The target is the Fe-S cluster assembly sulfur transfer protein SufU from Pseudostreptobacillus hongkongensis.

Target sequence: MNLEKLYQQTILEYNRSDLKKEIDDPTDVERGHNPSCGDDLSLVLKIDGNKIVDASFLGNGCAISTASSAILVELIKDKDVDFAKKLVTAFFKMMKSESLTEDERNILGNSEILEITKDMPARIKCSTLSWHSLKVILEKY

Starting minibinder: DEYRLAMRIARRLLRLMERFAEEAGGEEAEEEAERREEHKEEILEFFRERFGVSPEETEAELAA

The predicted pose of the binder on its target:
């Protein structure tokens, strides 16, 4: 067992769940597509006022992009838009190896698992796919 | 650091597996619980070898 194997086992366990679902009357759908690896995942949100009342993802992705999307939706569901904006900012700072405030570290939660991919060129696109989609959606609010 | 990241990943893995065992029924729940226990044993050995932390201390941190 080493850190990479522990990470891989965790990714596999995320993929065993039926994590994809449709959302009734979504307010936002943003497709994430990586032609290099064939990932094609859509982030689906229902935002009511300033609150993300439901979140999911649909489509086909590799194990890493699926797990990353699951972590993302878990973190933002029932949170307000301002929290989600702070989360996206903190996440991309982490992936770029930029310094994080203590508040930013606390916000990241389970997304810190994805930090291990920041130095893996083939994997980083998969781990950030739905986070880019979230960033695009949040620009509207 | 590596210890903090490893502990976060290990906690999340075991909690995901616990949820699967709770959602499963009968024989499947027993199989999932066995899988979780096997992973937990490997995690305890990893923390002992890599970080010098006793299995008892690691188990306490995983439960926190």
């Amino acid at each position: 067992m080493n850190l990479e194997k522990l990470y891989q086992q965790t990714i596999l366990e995320y993929n065993r769940s039926d994590l994809k679902k449709e959302i009734d009357d979504p307010t936002d759908v943003e497709r994430g597509h990586n032609p290099s690896c064939g990932d094609d995942l859509s982030l689906v949100l229902k935002i009511d006022g300033n609150k993300i009342v439901d979140a999911s993802f649909l489509g086909n992705g590799c194990a890493i992009s699926t797990a990353s999307s699951a972590i993302l939706v878990e973190l933002i569901k029932d949170k307000d838009v301002d929290f989600a904006k702070k989360l996206v900012t903190a996440f991309f700072k982490m992936m770029k190896s930029e310094s994080l405030t203590e508040d930013e570290r606390n916000i990241l939660g389970n997304s810190e698992i994805l930090e291990i991919t920041k130095d893996m060129p083939a994997r980083i696109k998969c781990s950030t796919l739905s986070w880019h989609s979230l960033k695009v959606i949040l620009e509207k609010y | 650091d590596e210890y903090r990241l490893a502990m976060r990943i290990a906690r999340r893995l075991l909690r995901l597996m616990e949820r699967f065992a709770e959602e499963a029924g009968g024989e499947e729940a027993e199989e999932e619980a066995e899988r979780r226990e096997e992973h937990k044993e490997e995690i305890l050995e990893f923390f002992r070898e890599r970080f010098g932390v006793s299995p008892e201390e690691t188990e306490a941190e995983l439960a926190a």

All structures and effects on binding described here are computed predictions, not laboratory measurements.

What does E32D do to the starting design, where binder Glu32, on helix 2, forms a salt bridge with target Arg16? It is expected to hurt badly, and the starting design remains the current lead. The mutant cannot be placed reliably on the target, so it is only a guess that the shorter aspartate fails to reach the arginine.

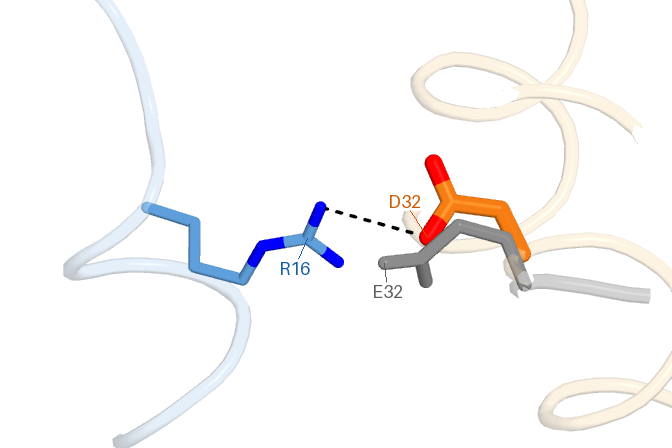
E32D beside target Arg16, with the old side chain gray, the new one orange and the target's residues blue. Here and below, any dashes link polar atoms that lie close in one sampled model; the description keeps to bonds found in a majority of the models.

On helix 1, binder Arg12 hydrogen-bonds to target Tyr14, lies against Ile113 and pairs with Glu74, so how does R12Y fare? The edit is expected to hurt and is dropped. No dependable binding geometry emerges; a rigid aromatic ring may fit poorly where the flexible arginine lay.

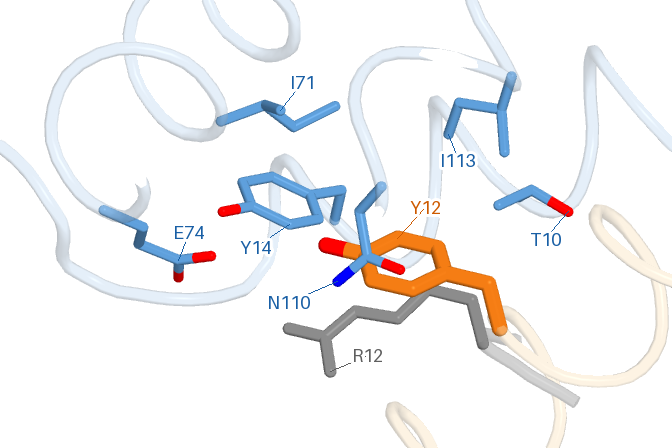
R12Y among target Tyr14, Glu74 and Ile113.

What about A6V/L16F, where binder Ala6 grazes target Leu3 and Leu6, and binder Leu16 rests on target Glu13 and Tyr14? The pair is expected to hurt and is discarded. Val6 remains peripheral, while Phe16 additionally reaches target Ser17 and Glu74. Other contacts shift, and binder Glu32 loses its salt bridge. The ring may displace its neighbours, but this mutant cannot separate the two edits.

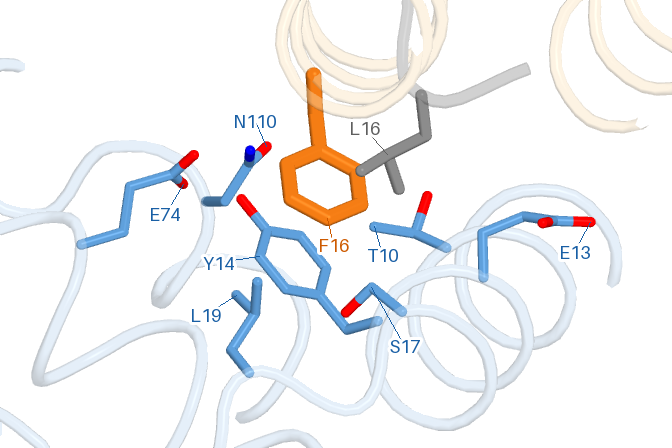
L16F with target Glu13, Tyr14, Ser17 and Glu74.

Binder Arg35 pairs with target Glu13 but sits near the like-charged target Arg16, so what follows from R35H? Histidine is expected to hurt, and arginine stays. The modelled complex is too uncertain to show why.

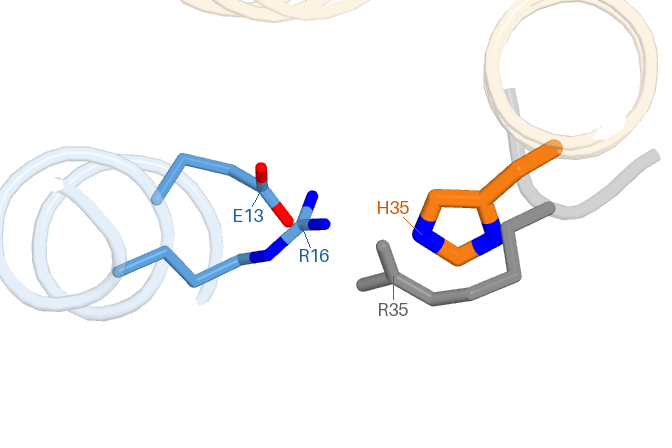
R35H near target Glu13 and Arg16.

How does M17A affect a binder whose Met17 leans on target Glu13? Predicted binding hardly changes, and the edit is not kept. Ala17 has no consistent partner, but new contacts elsewhere, including a hydrogen bond from binder His39 to target Glu13, may compensate.

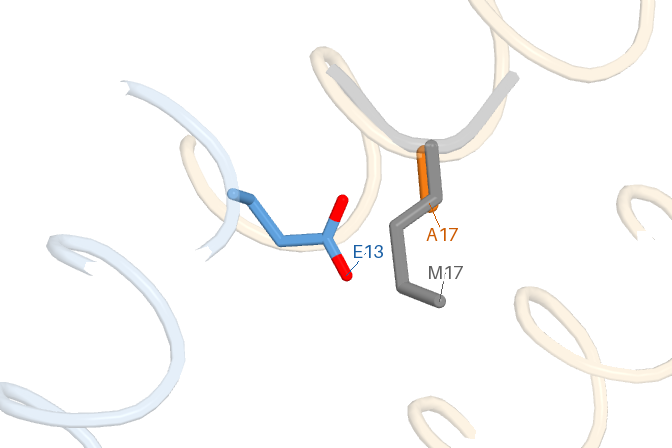
M17A beside target Glu13.

What happens with R8L, given that binder Arg8 hydrogen-bonds to the backbone of target Gly109 and forms a salt bridge with Glu112? It is expected to help, and this mutant becomes the current lead. Leu8 nestles against target Glu112 and Ile113. Covering nonpolar surface is probably worth more here than polar bonds that compete with water.

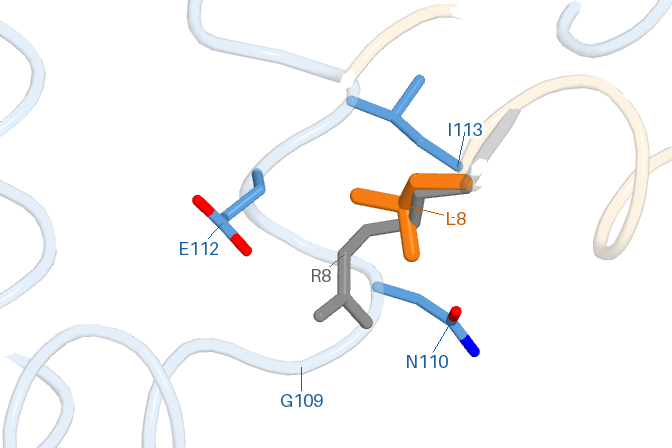
R8L with target Gly109, Glu112 and Ile113.

Binder Phe20 now lies against target Arg16, so what does F20L bring? The edit is expected to hurt severely and is dropped. Leu20 touches target Ser17 instead, while binder Leu8 leaves target Ile113 and binder Arg12 loses its hydrogen bond to target Tyr14. Such distant changes suggest that helix 1 shifts once position 20 lets go of Arg16.

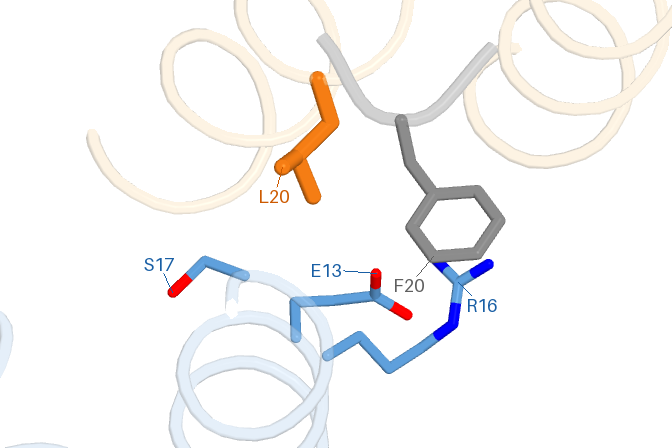
F20L near target Glu13, Arg16 and Ser17.

How does R12I fare, when binder Arg12 contacts target Tyr14, Asn110 and Ile113 and pairs with Glu74? Isoleucine is expected to help, and it joins Leu8 in the current lead. It gives up the salt bridge and the hydrogen bond to Tyr14 but keeps the packing, and both it and binder Ile9 now meet target Thr10. A compact hydrophobic side chain seems to seat the helix better.

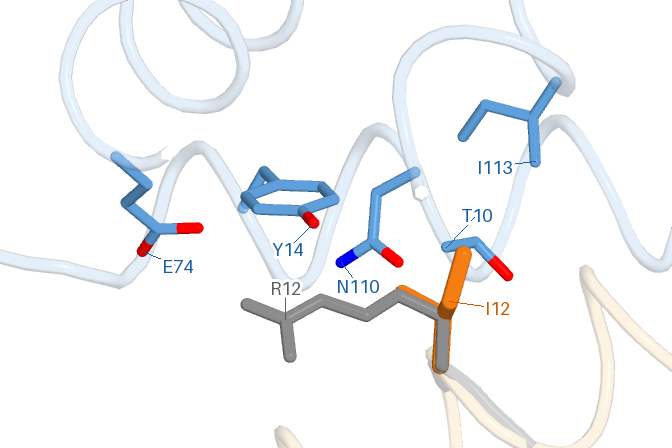
R12I among target Thr10, Tyr14, Glu74, Asn110 and Ile113.

What comes of F20K, with binder Phe20 resting on target Arg16 and Ser17? This edit is expected to help and is carried forward. Lys20 lies along Arg16 and hydrogen-bonds to its backbone. That combination, which leucine lacked, apparently outweighs the repulsion between positive charges.

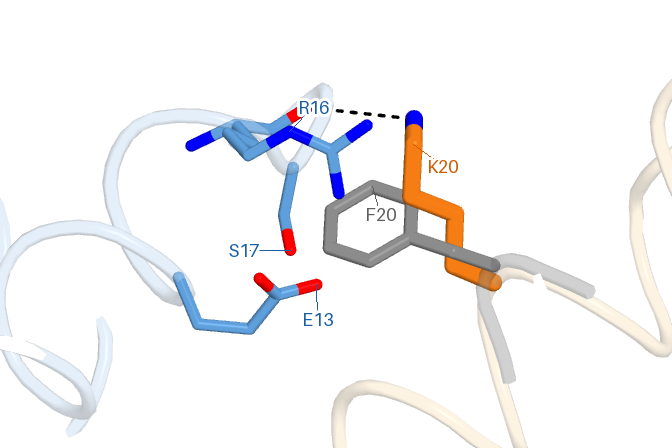
F20K near target Glu13, Arg16 and Ser17.

Binder Ile9 touches target Leu6, Tyr7, Thr10 and Ile113, so what is the effect of I9A? Little difference is expected, and the current lead stands. Ala9 retains Leu6 and makes a backbone hydrogen bond to Thr10, while binder Glu2 and Phe46 pick up target Leu3. These gains may balance the lost packing.

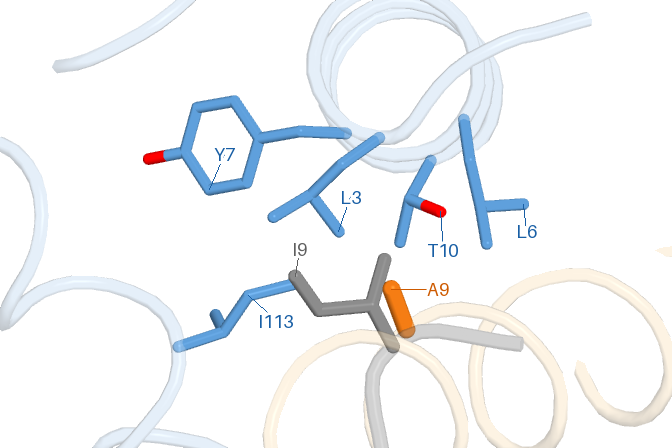
I9A among target Leu6, Tyr7, Thr10 and Ile113.

And F46L, where binder Phe46 covers target Met1 and Asn2? It is expected neither to help nor to hurt, and is not adopted. Leu46 keeps both partners, suggesting that they do not need an aromatic ring.

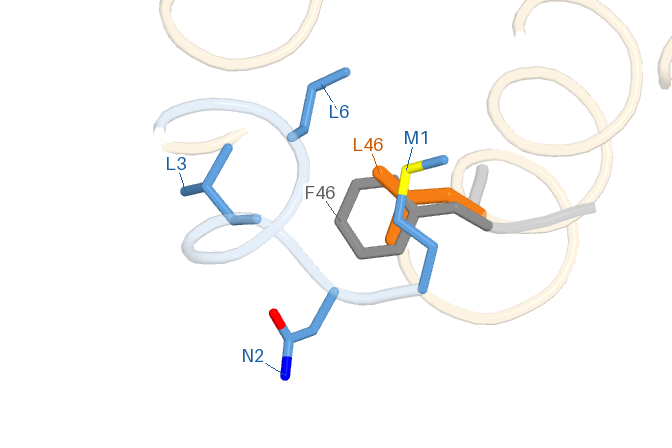
F46L with target Met1, Asn2, Leu3 and Leu6.

What does I12F do where binder Ile12 sits among target Thr10, Tyr14, Asn110 and Ile113? It is expected to hurt greatly, so isoleucine stays. Phe12 keeps those neighbours and adds target Ile71, but binder Lys20 loses its hydrogen bond to target Arg16. As with tyrosine, the ring may be too bulky for the helix to settle.

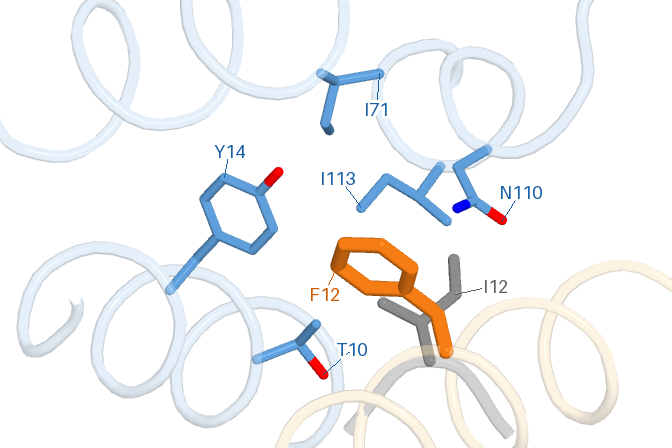
I12F among target Thr10, Tyr14, Ile71, Asn110 and Ile113.

With binder Leu8 against target Glu112 and Ile113, how does L8P turn out? Proline is expected to hurt and is rejected. It only brushes those residues, and binder Arg4 switches its salt bridge from target Glu112 to Glu115. Besides offering less packing, proline lacks a backbone amide hydrogen and may distort the helix.

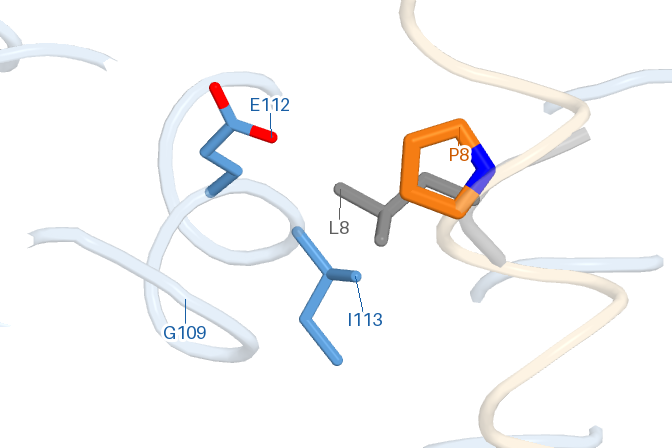
L8P with target Gly109, Glu112 and Ile113.

Binder Glu2 only skims target Leu3, so what does E2Y change? Predicted binding stays about level, and the current lead is retained. Tyr2 does settle on Leu3, but a contact at the tip of the helix may be too exposed to matter.

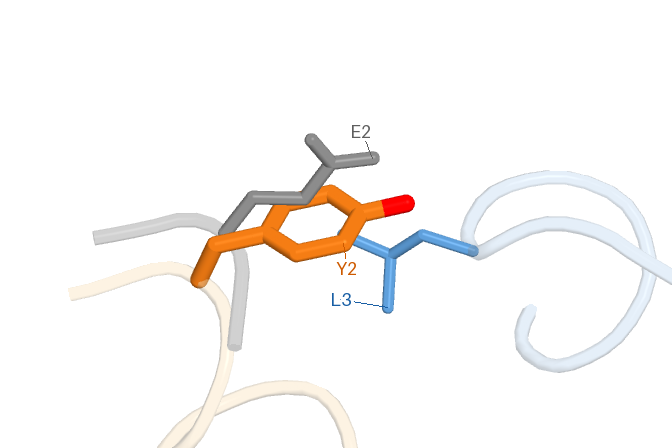
E2Y beside target Leu3.

What does L16F do alone, with binder Leu16 still on target Glu13 and Tyr14? The edit is expected to hurt and is left out. Phe16 extends to target Ser17 and Leu19, but binder Leu8 loses target Ile113, and binder Ile9 and Ile12 lose target Thr10. The larger ring plausibly levers the helix away from more useful packing.

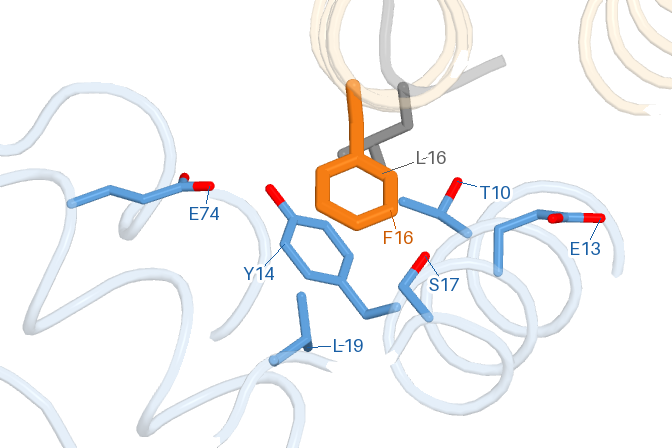
L16F with target Glu13, Tyr14, Ser17 and Leu19.

What results from I9A/F46L, when binder Ile9 meets target Leu6, Tyr7, Thr10 and Ile113, and binder Phe46 meets target Met1 and Asn2? Together these individually neutral edits are expected to help, and both enter the current lead. Ala9 holds Leu6, Tyr7 and Ile113 and makes a backbone hydrogen bond to Thr10, while Leu46 adds target Leu3 and Leu6. Binder Leu5 also gains target Tyr7, and binder Glu2 and Arg50 gain target Leu3. Trimming both side chains may let the two helices approach more closely.

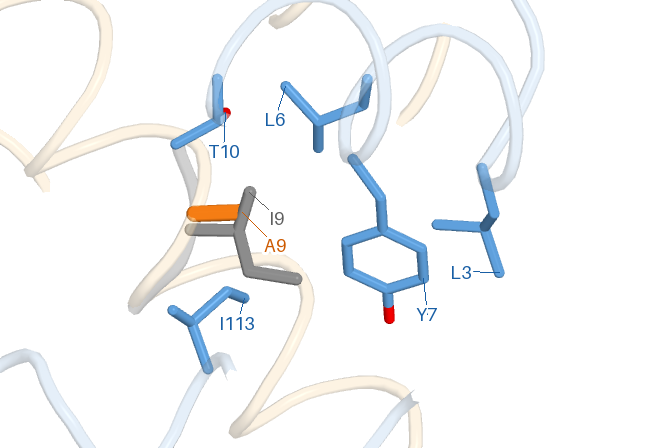
I9A among target Leu3, Leu6, Tyr7, Thr10 and Ile113.

How about R35N/E42Q, where binder Arg35 pairs with target Glu13 near target Arg16, and binder Glu42 touches target Met1? No real change is expected, and neither edit is kept. Gln42 stays on Met1, Asn35 has no lasting contact, and binder Glu32 loses its salt bridge. Relief of the repulsion from Arg16 might offset the lost charge pairs.

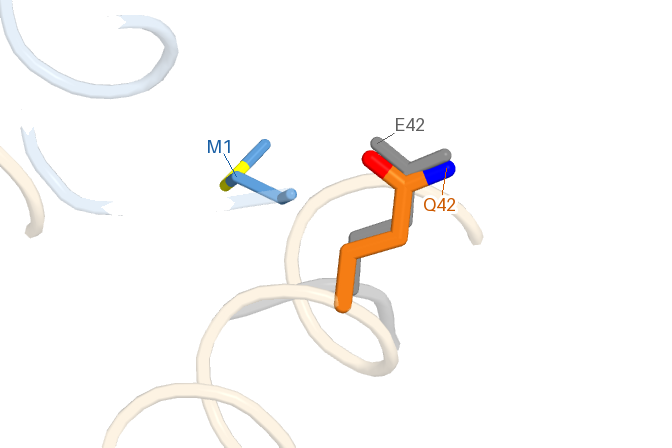
E42Q beside target Met1.

What does the charge reversal E42K do where binder Glu42 lies against target Met1? It is expected to be neutral, leaving the current lead in place. Lys42 still touches Met1, although binder Leu46 no longer does. Charge seems unimportant at this position.

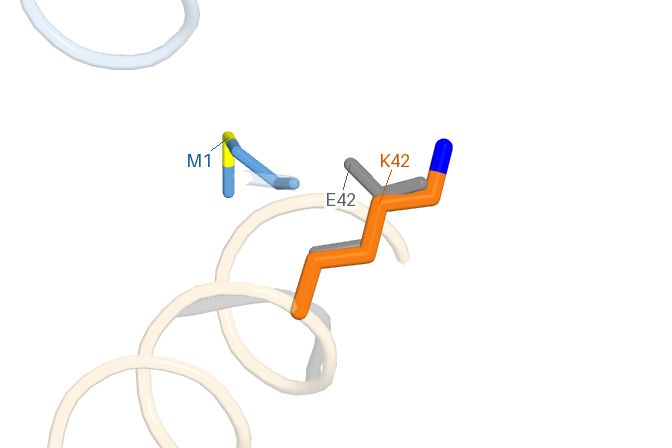
E42K beside target Met1.

The best design overall carries R8L/I9A/R12I/F20K/F46L. It is predicted to bind far better than the start, with a confidently modelled interface.

Final sequence: DEYRLAMLAARILLRLMERKAEEAGGEEAEEEAERREEHKEEILELFRERFGVSPEETEAELAA

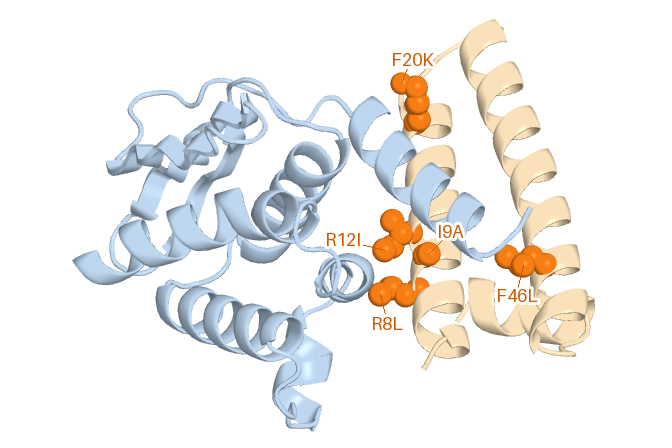
The final complex, with the target pale blue, the binder pale orange and side chains that differ from the start as orange spheres.

The predictions favor a binder whose helix 1 presents moderately sized aliphatic side chains: Leu8 against target Glu112 and Ile113, Ile12 among target Thr10, Tyr14, Asn110 and Ile113, and Leu16 on target Glu13 and Tyr14. Binder Ala9 and Leu46 are favored as a pair around target Leu6. At binder position 20, lysine lying along target Arg16 does best of the residues tried.

On helix 2, the predictions support keeping Glu32 and Arg35 opposite target Arg16 and Glu13, though their salt bridges do not appear indispensable. Binder positions 2, 17 and 42 tolerate the edits tried. The predictions disfavor aromatic rings at binder positions 12 and 16, even when they reach additional target residues, along with proline at 8, leucine at 20, aspartate at 32 and histidine at 35.